The target was a winged helix-turn-helix domain-containing protein from Streptomyces, possibly a single domain of it.

Target sequence: MSSYPLVGDGIDPVVLSRTLSLPHPQMRVVAFYLTARKDPEFDYGVVMTGQEIAEAIDMNRTTFSKQLPVLTKAGWLRVAQRHGNVTYYGLGPVAEPERSNVVPLRRTA

Starting nanobody, numbered sequentially rather than by an antibody scheme: QLQLVESGGGLVQAGGSMRLSCAASRNIRKSFVGWHRQAPGKQRELVAKIILGSTDYADSVKGRFTISRDNTKNTVYLQMNSLKVEDTAVYYCAALDFTSLALYWGQGTQVTVSS

Predicted structure:
């Protein structure tokens, strides 16, 4: 029952390469969520506002906001927690490493 | 193109301190930057990361290592304190540019912690 703030590596080139089928704005949004800190107290959501994230990746805020429902429906993101008018997103099941493995290999081996 | 050059590695006694530098050939203020390490026969692991002002650390180094950025010098640092023999590895910096989605790696710098 341990929680690990850096579950997986912060840059997983296998998962990042799977984004190549996405439109470029969606690839950029997913890349940010793959690398950002996940907060265990927010169900491993990224605790940043949409404006903060859009600025971090140098994307127009309206363009950024349009990606969230599409990526959530596609399984790249998930709603982690809602606080008032703010929704925090985390990684969805499509973005999880070794999602289909029955017995995953240990990373230290 | 972005070039990353690590420096600051070497031999250090257990309990000692060392600071690694990752110098970038251009501005990386809005880039993800991570320090990774690879010990012989082991997989490369992320130990610290920074994006804007947000930092995070692997459990094995939390409280001992500090990542920081000096945007005027296009340089990211890894301050390593209370070093242990198991911290011995080649340390690499990596940067991800969110506009191009290009991932850049440095050449690595060896850190050897002797007992």
């Amino acid at each position: 029952m341990s929680s690990y703030p850096l579950v997986g590596d912060g840059i997983d080139p296998v998962v990042l390469s799977r984004t190549l089928s996405l439109p470029h704005p969606q690839m950029r949004v997913v890349a940010f969520y793959l690398t950002a800190r996940k907060d265990p107290e927010f169900d491993y959501g990224v605790v940043m506002t949409g404006q903060e994230i859009a600025e971090a990746i140098d994307m127009n805020r309206t363009t950024f906001s349009k990606q969230l429902p599409v990526l959530t429906k596609a399984g790249w993101l998930r709603v982690a927690q809602r606080h008032g008018n703010v929704t925090y997103y985390g990684l969805g099941p499509v973005a999880e490493p070794e999602r289909s493995n029955v017995v995953p290999l240990r990373r230290t081996a | 193109q972005l070039q990353l050059v690590e420096s600051g590695g070497g031999l250090v006694q257990a309990g000692g301190s060392m600071r690694l530098s990752c110098a970038a050939s251009r501005n990386i203020r809005k880039s993800f930057v991570g320090w990774h390490r690879q010990a012989p026969g082991k997989q490369r692991e992320l130990v610290a990361k920074i994006i804007l002002g947000s930092t995070d650390y692997a459990d094995s180094v939390k409280g001992r290592f500090t990542i920081s950025r000096d945007n005027t010098k296009n340089t990211v640092y890894l301050q390593m304190n209370s070093l242990k023999v198991e911290d011995t590895a080649v340390y690499y910096c990596a940067a991800l540019d969110f506009t191009s989605l290009a991932l850049y790696w440095g050449q690595g710098t060896q850190v050897t912690v002797s007992s």

All structures and binding outcomes described here came from computation, not experiment.

## Trial 1: L52R

Binder L52, in CDR2, lay against target A56. When L52R was modeled, the complex was destabilized, so the starting design remained the incumbent. Arginine still touched A56, while the pose shifted and binder I51 reached target T35 and A36. These contacts did not explain the setback.

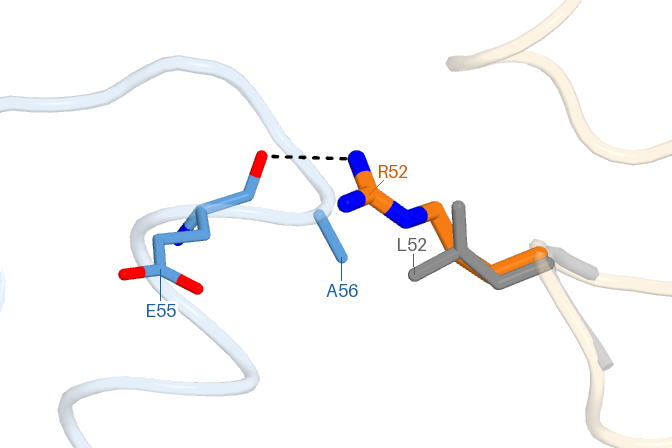
L52R beside target E55 and A56, with the old side chain gray, the new one orange and target residues blue. In every panel, a dashed line is a polar contact in that particular model; only those that persist from model to model count as bonds in the text.

## Trial 2: F98M and T99V

In CDR3, F98 packed against target A31, F32 and I57 and made a backbone hydrogen bond to R28; binder T99 made another to target H24. Incorporating F98M and T99V reduced predicted affinity. Methionine kept the packing and valine met target D58, but the binder moved and both hydrogen bonds disappeared, probably loosening the loop's hold.

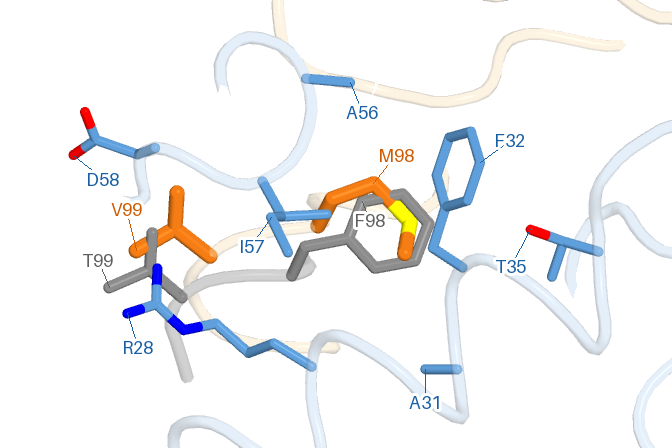
F98M and T99V near target R28, A31, F32, I57 and D58.

## Trial 3: F32P and L52F

Binder F32, in CDR1, rested on target I11 and T35, and binder L52 on target A56. The F32P/L52F variant's computed binding was far weaker than the incumbent's. No reliable pose emerged. Proline may have distorted CDR1, although neither replacement was tested alone.

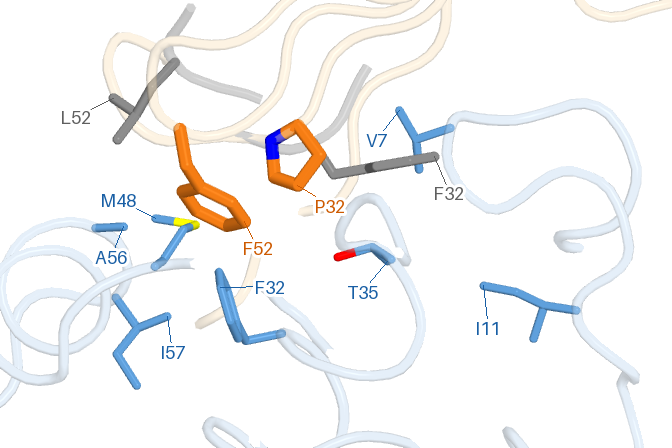
F32P and L52F with target I11, T35 and A56.

## Trial 4: F98V

This replacement removed the binder ring lying against target A31, F32 and I57. When F98V was modeled, the complex was greatly destabilized. The binder could not be placed with confidence; valine was probably too short to span this hydrophobic patch.

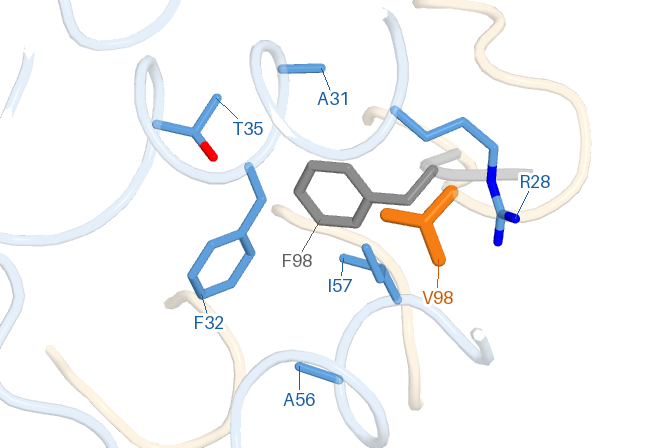
F98V overlaid on the incumbent's pose, near target A31, F32 and I57.

## Trial 5: K30M

In CDR1, K30 formed a salt bridge with target D58. Incorporating K30M sharply reduced predicted affinity. Methionine could not pair with the acid, but with no dependable pose, it was unclear whether charge accounted for the drop.

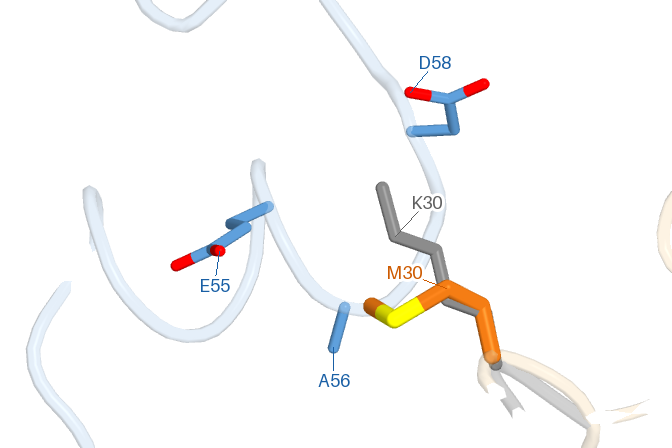
K30M superimposed on the incumbent's pose, beside target E55, A56 and D58.

## Trial 6: L101Y and L103V

In CDR3, L101 contacted target M27 and R28, and L103 contacted target I11. For the L101Y/L103V variant, predicted binding was much weaker than the incumbent's. Its placement was uncertain. Tyrosine may have crowded the target helix, or valine may have left I11 poorly covered.

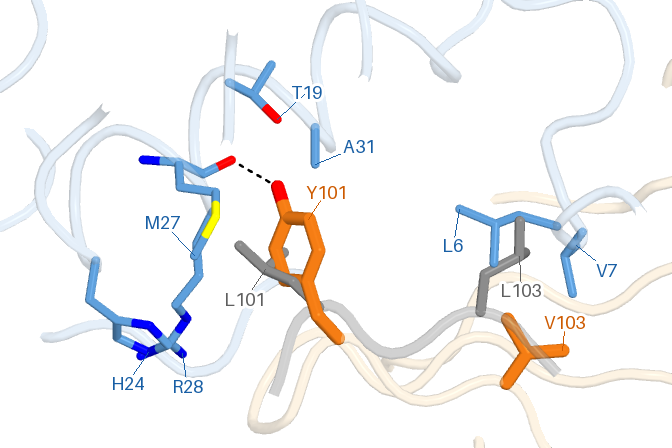
L101Y and L103V with target H24, M27 and R28.

## Trial 7: T55E and Y57F

In CDR2, T55 only grazed target R37, and Y57 only grazed target L6. When T55E and Y57F were modeled, stability was essentially unaffected, and the incumbent stayed. Glutamate remained marginal and phenylalanine had no lasting contact, suggesting peripheral positions. In the shifted pose, binder K30 traded its salt bridge for a hydrogen bond to the backbone of target E55.

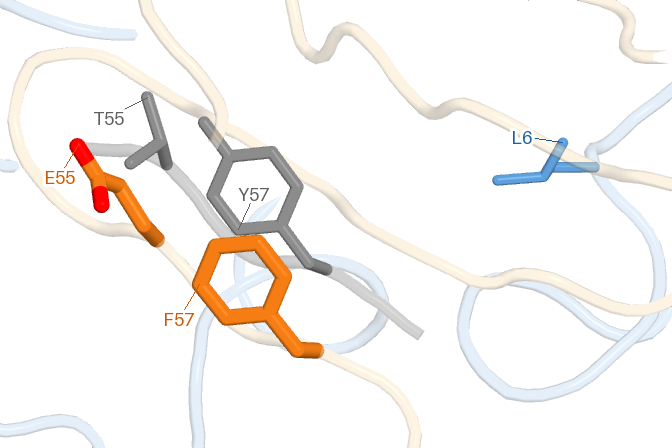
T55E and Y57F with target L6.

## Trial 8: D56I and L96I

D56 in CDR2 lay against target L6 and R37, while L96 in CDR3 brushed target A31 and T35. Incorporating D56I and L96I greatly lowered computed affinity. No trustworthy pose was found. Removing an acid beside R37 was a plausible cause, though branching near the backbone at binder position 96 could also have mattered.

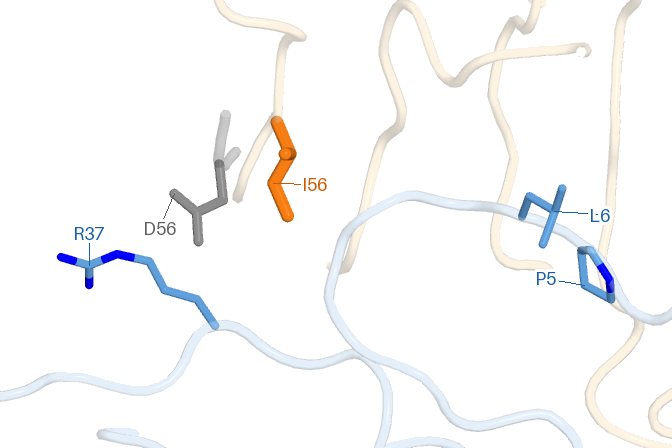
D56I near target P5, L6 and R37.

## Trial 9: S54R and L101V

S54 in CDR2 scarcely reached target R37, while binder L101 sat against target M27 and R28. The S54R/L101V variant's predicted binding was far stronger than the starting design's, and it became the incumbent.

R54 formed a salt bridge with target E52, lay along M48 and hydrogen-bonded to the V47 backbone. V101 kept leucine's partners, and binder I51 and F98 both gained contact with target T35. Arginine's long reach to an acidic site seemed the likelier explanation, but the trial did not separate the replacements.

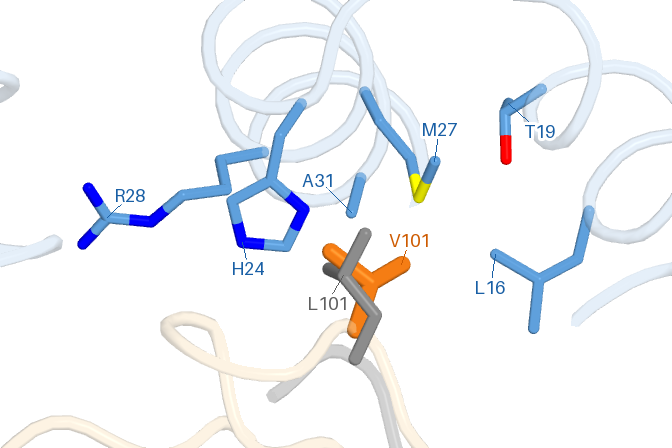
L101V among target H24, M27, R28 and A31.

## Trial 10: I51L and V101P

I51 in CDR2 touched target F32 and T35, and binder V101 touched target M27 and R28. When I51L and V101P were modeled, the complex was destabilized. Leucine kept only target F32, while proline exchanged R28 for A31. Poorer packing or a more constrained CDR3 could have been responsible.

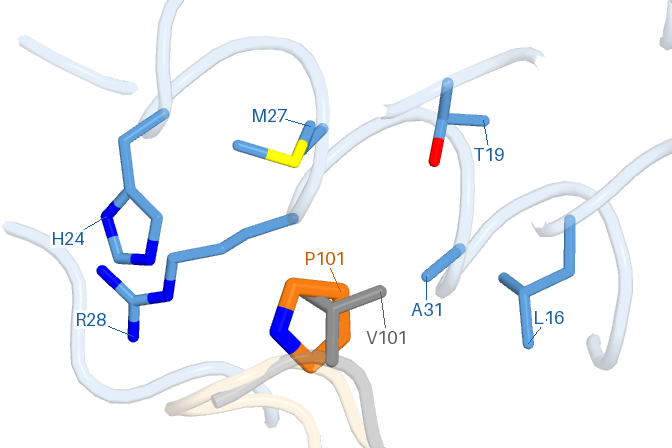
V101P near target M27, R28 and A31.

## Trial 11: F32Y

Binder F32 covered target I11 and T35. Incorporating F32Y boosted predicted affinity, and the replacement was carried forward. Tyrosine had the same partners, so the contacts alone did not explain the gain. Its hydroxyl may have suited a partly exposed edge while the ring preserved the packing.

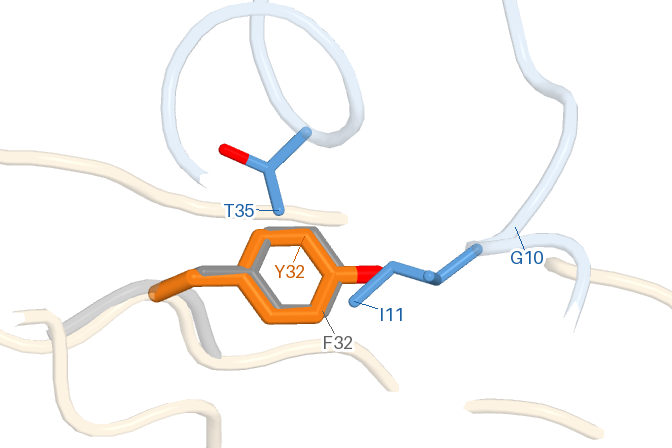
Binder F32Y beside target G10, I11 and T35.

## Trial 12: K49Y and L52T

In CDR2, K49 hydrogen-bonded to the backbone of target T35 and A36, and L52 touched target A56. The K49Y/L52T variant's computed binding was far weaker than the incumbent's. Tyrosine rested on target A36 and R37 without those bonds, and threonine found no steady partner. Binder K62 also approached the like-charged target R37. Lost anchoring and repulsion may both have contributed.

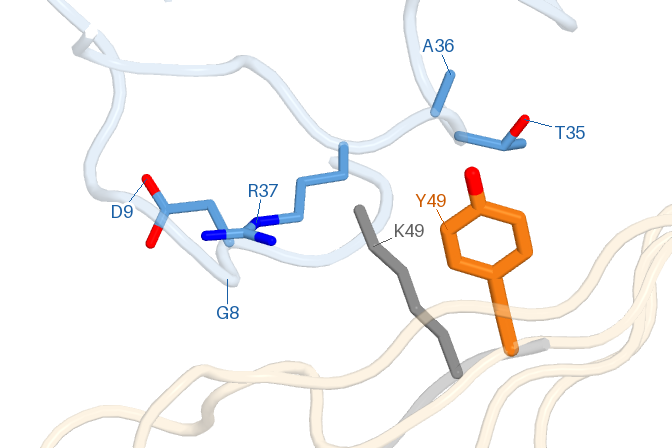
K49Y near target T35, A36 and R37.

## Trial 13: K30Y and L52R

Binder K30 paired with target D58 and hydrogen-bonded to the E55 backbone, while binder L52 lay on target A56. When K30Y and L52R were modeled, the complex was stabilized, giving a new incumbent.

Y30 packed against target I57 and D58, and R52 kept A56 while bonding to the E55 backbone. Arginine thus appeared to take over one of lysine's roles as tyrosine added packing. L52R alone had been unfavorable in the starting design, so its effect may have depended on the other replacements.

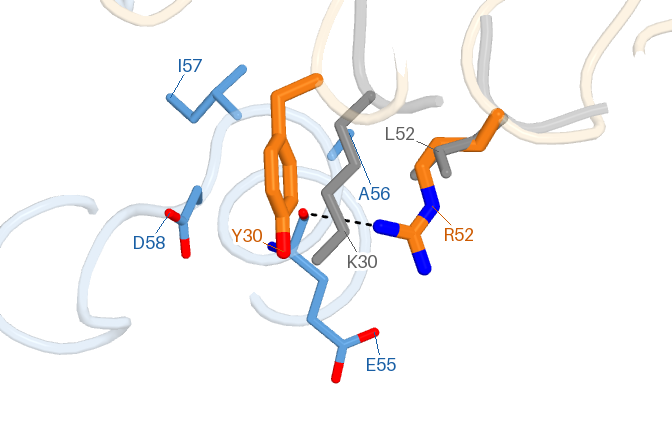
K30Y and L52R along target E55, A56, I57 and D58.

## Trial 14: Y32H and A58F

Binder Y32 rested on target I11 and T35, whereas A58 in CDR2 had no consistent contact. Incorporating Y32H and A58F cut predicted affinity severely. The pose was unresolved. A smaller, more polar ring may have covered I11 poorly, though added bulk at binder position 58 was not excluded.

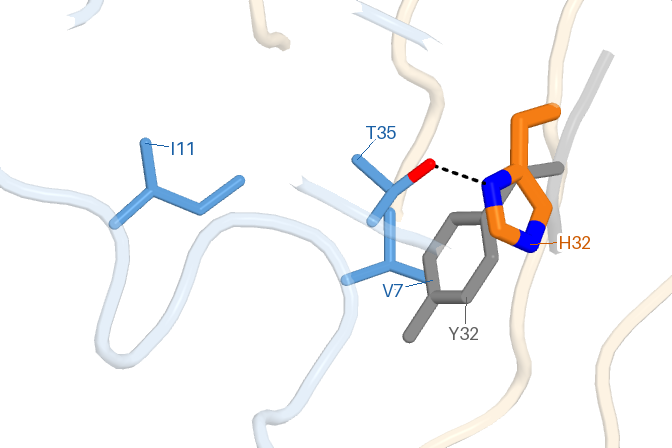
Y32H with target V7, I11 and T35.

## Trial 15: A58L and L96Y

Binder A58 lacked a steady partner, while L96 now nestled against target I11 and L16. The A58L/L96Y variant was predicted to bind far more weakly than the incumbent. No convincing arrangement emerged; tyrosine may have been too large for the space that leucine filled.

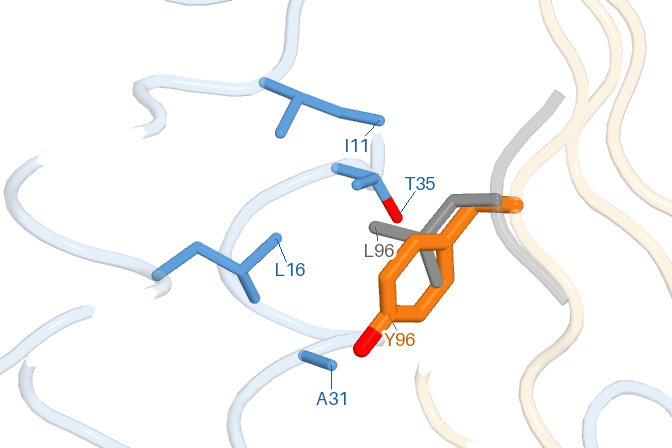
L96Y among target I11, L16, A31 and T35.

## Trial 16: Y32N and R54T

Binder Y32 contacted target I11 and T35, and binder R54 engaged target V47, M48 and E52. When Y32N and R54T were modeled, the complex was strongly destabilized. Asparagine hydrogen-bonded to T35 but lost I11, as did binder L96, and threonine retained none of arginine's contacts. The new bond apparently could not offset these losses.

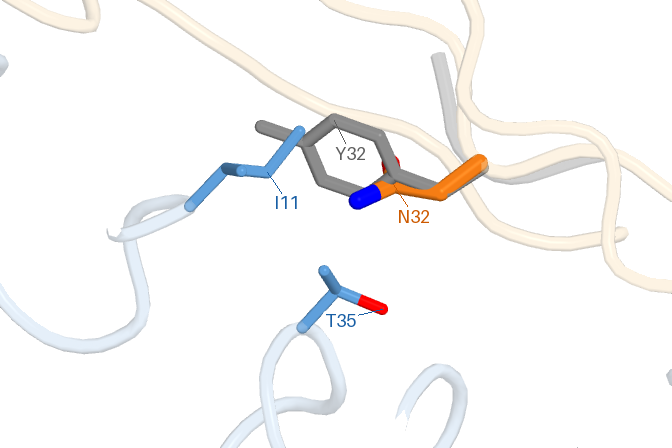
Y32N beside target I11 and T35.

## Trial 17: R54H and A58W

Binder R54 held target V47, M48 and E52, while binder A58 made no lasting contact. Incorporating R54H and A58W left predicted affinity about the same, and neither was kept. Histidine retained only M48, but tryptophan reached target V7, and framework L46 gained a backbone hydrogen bond with target G8. These gains may have balanced the lost polar interactions.

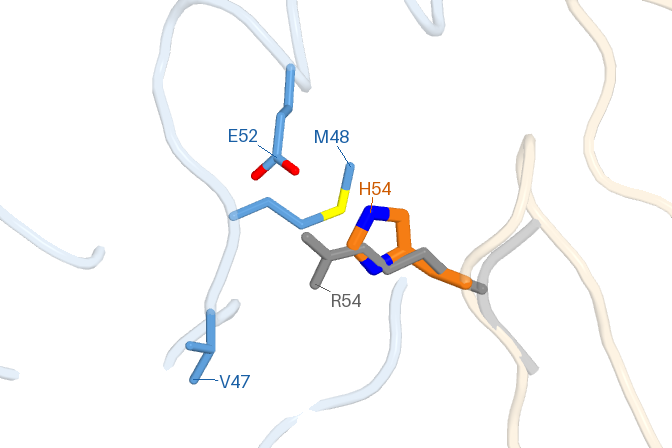
R54H near target V47, M48 and E52.

## Trial 18: Y57V

Binder Y57 only skimmed target V7. The Y57V variant's computed binding was on par with that of the incumbent, which was retained. Valine made no steady contact, again suggesting that this side chain contributed little.

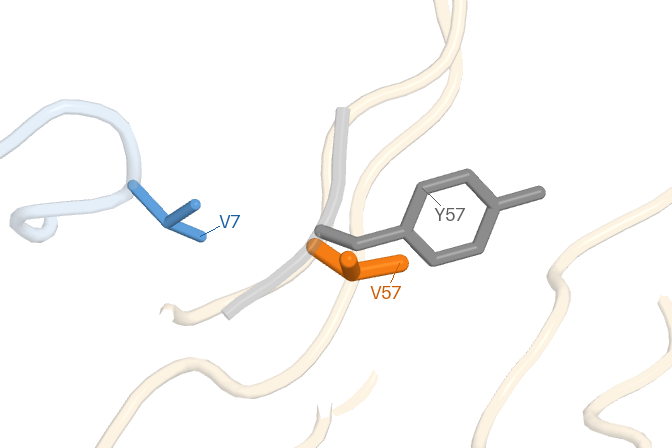
Y57V with target V7.

## Trial 19: I51P and D56Y

Binder I51 packed against target F32, T35 and A36, and binder D56 formed a salt bridge with target R37. When I51P and D56Y were modeled, the complex was greatly destabilized. No pose could be assigned reliably. Proline may have deformed CDR2, and tyrosine could not preserve the charge pair.

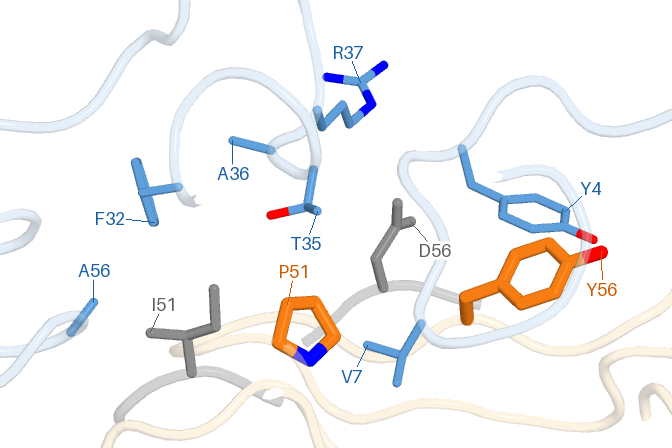
I51P and D56Y near target F32, T35, A36 and R37.

## Final design and target preferences

The best design carried K30Y, F32Y, L52R, S54R and L101V. It had a confidently modeled interface and was predicted to bind far better than the starting nanobody.

Final sequence: QLQLVESGGGLVQAGGSMRLSCAASRNIRYSYVGWHRQAPGKQRELVAKIIRGRTDYADSVKGRFTISRDNTKNTVYLQMNSLKVEDTAVYYCAALDFTSVALYWGQGTQVTVSS

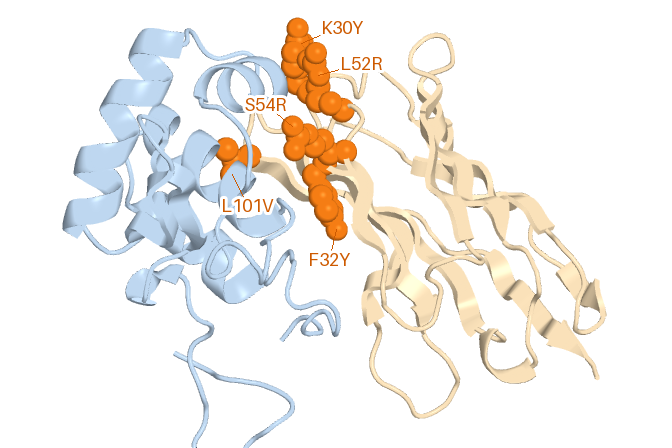
The final complex, with the target pale blue, the binder pale orange and side chains changed from the start as orange spheres.

The predictions favored a closely fitted hydrophobic center: binder F98 on target A31, F32 and I57, and binder Y32 on target I11 and T35. Aliphatic residues at binder positions 51, 96 and 101 completed it, with Y30 covering target I57 and D58.

Around that center, they favored long basic side chains at binder positions 49, 52 and 54 that reached the target backbone. Charge pairs joined binder R54 to target E52 and binder D56 to target R37, although the former appeared replaceable by contacts elsewhere. Binder positions 55 and 57 tolerated the changes tried.

The predictions disfavored losing the ring at binder position 98 and placing methionine at 30. Paired trials also argued, less directly, against prolines at contact positions, smaller polar residues at 32, tyrosine at 96 or 101, and removing the charges of K49 or D56.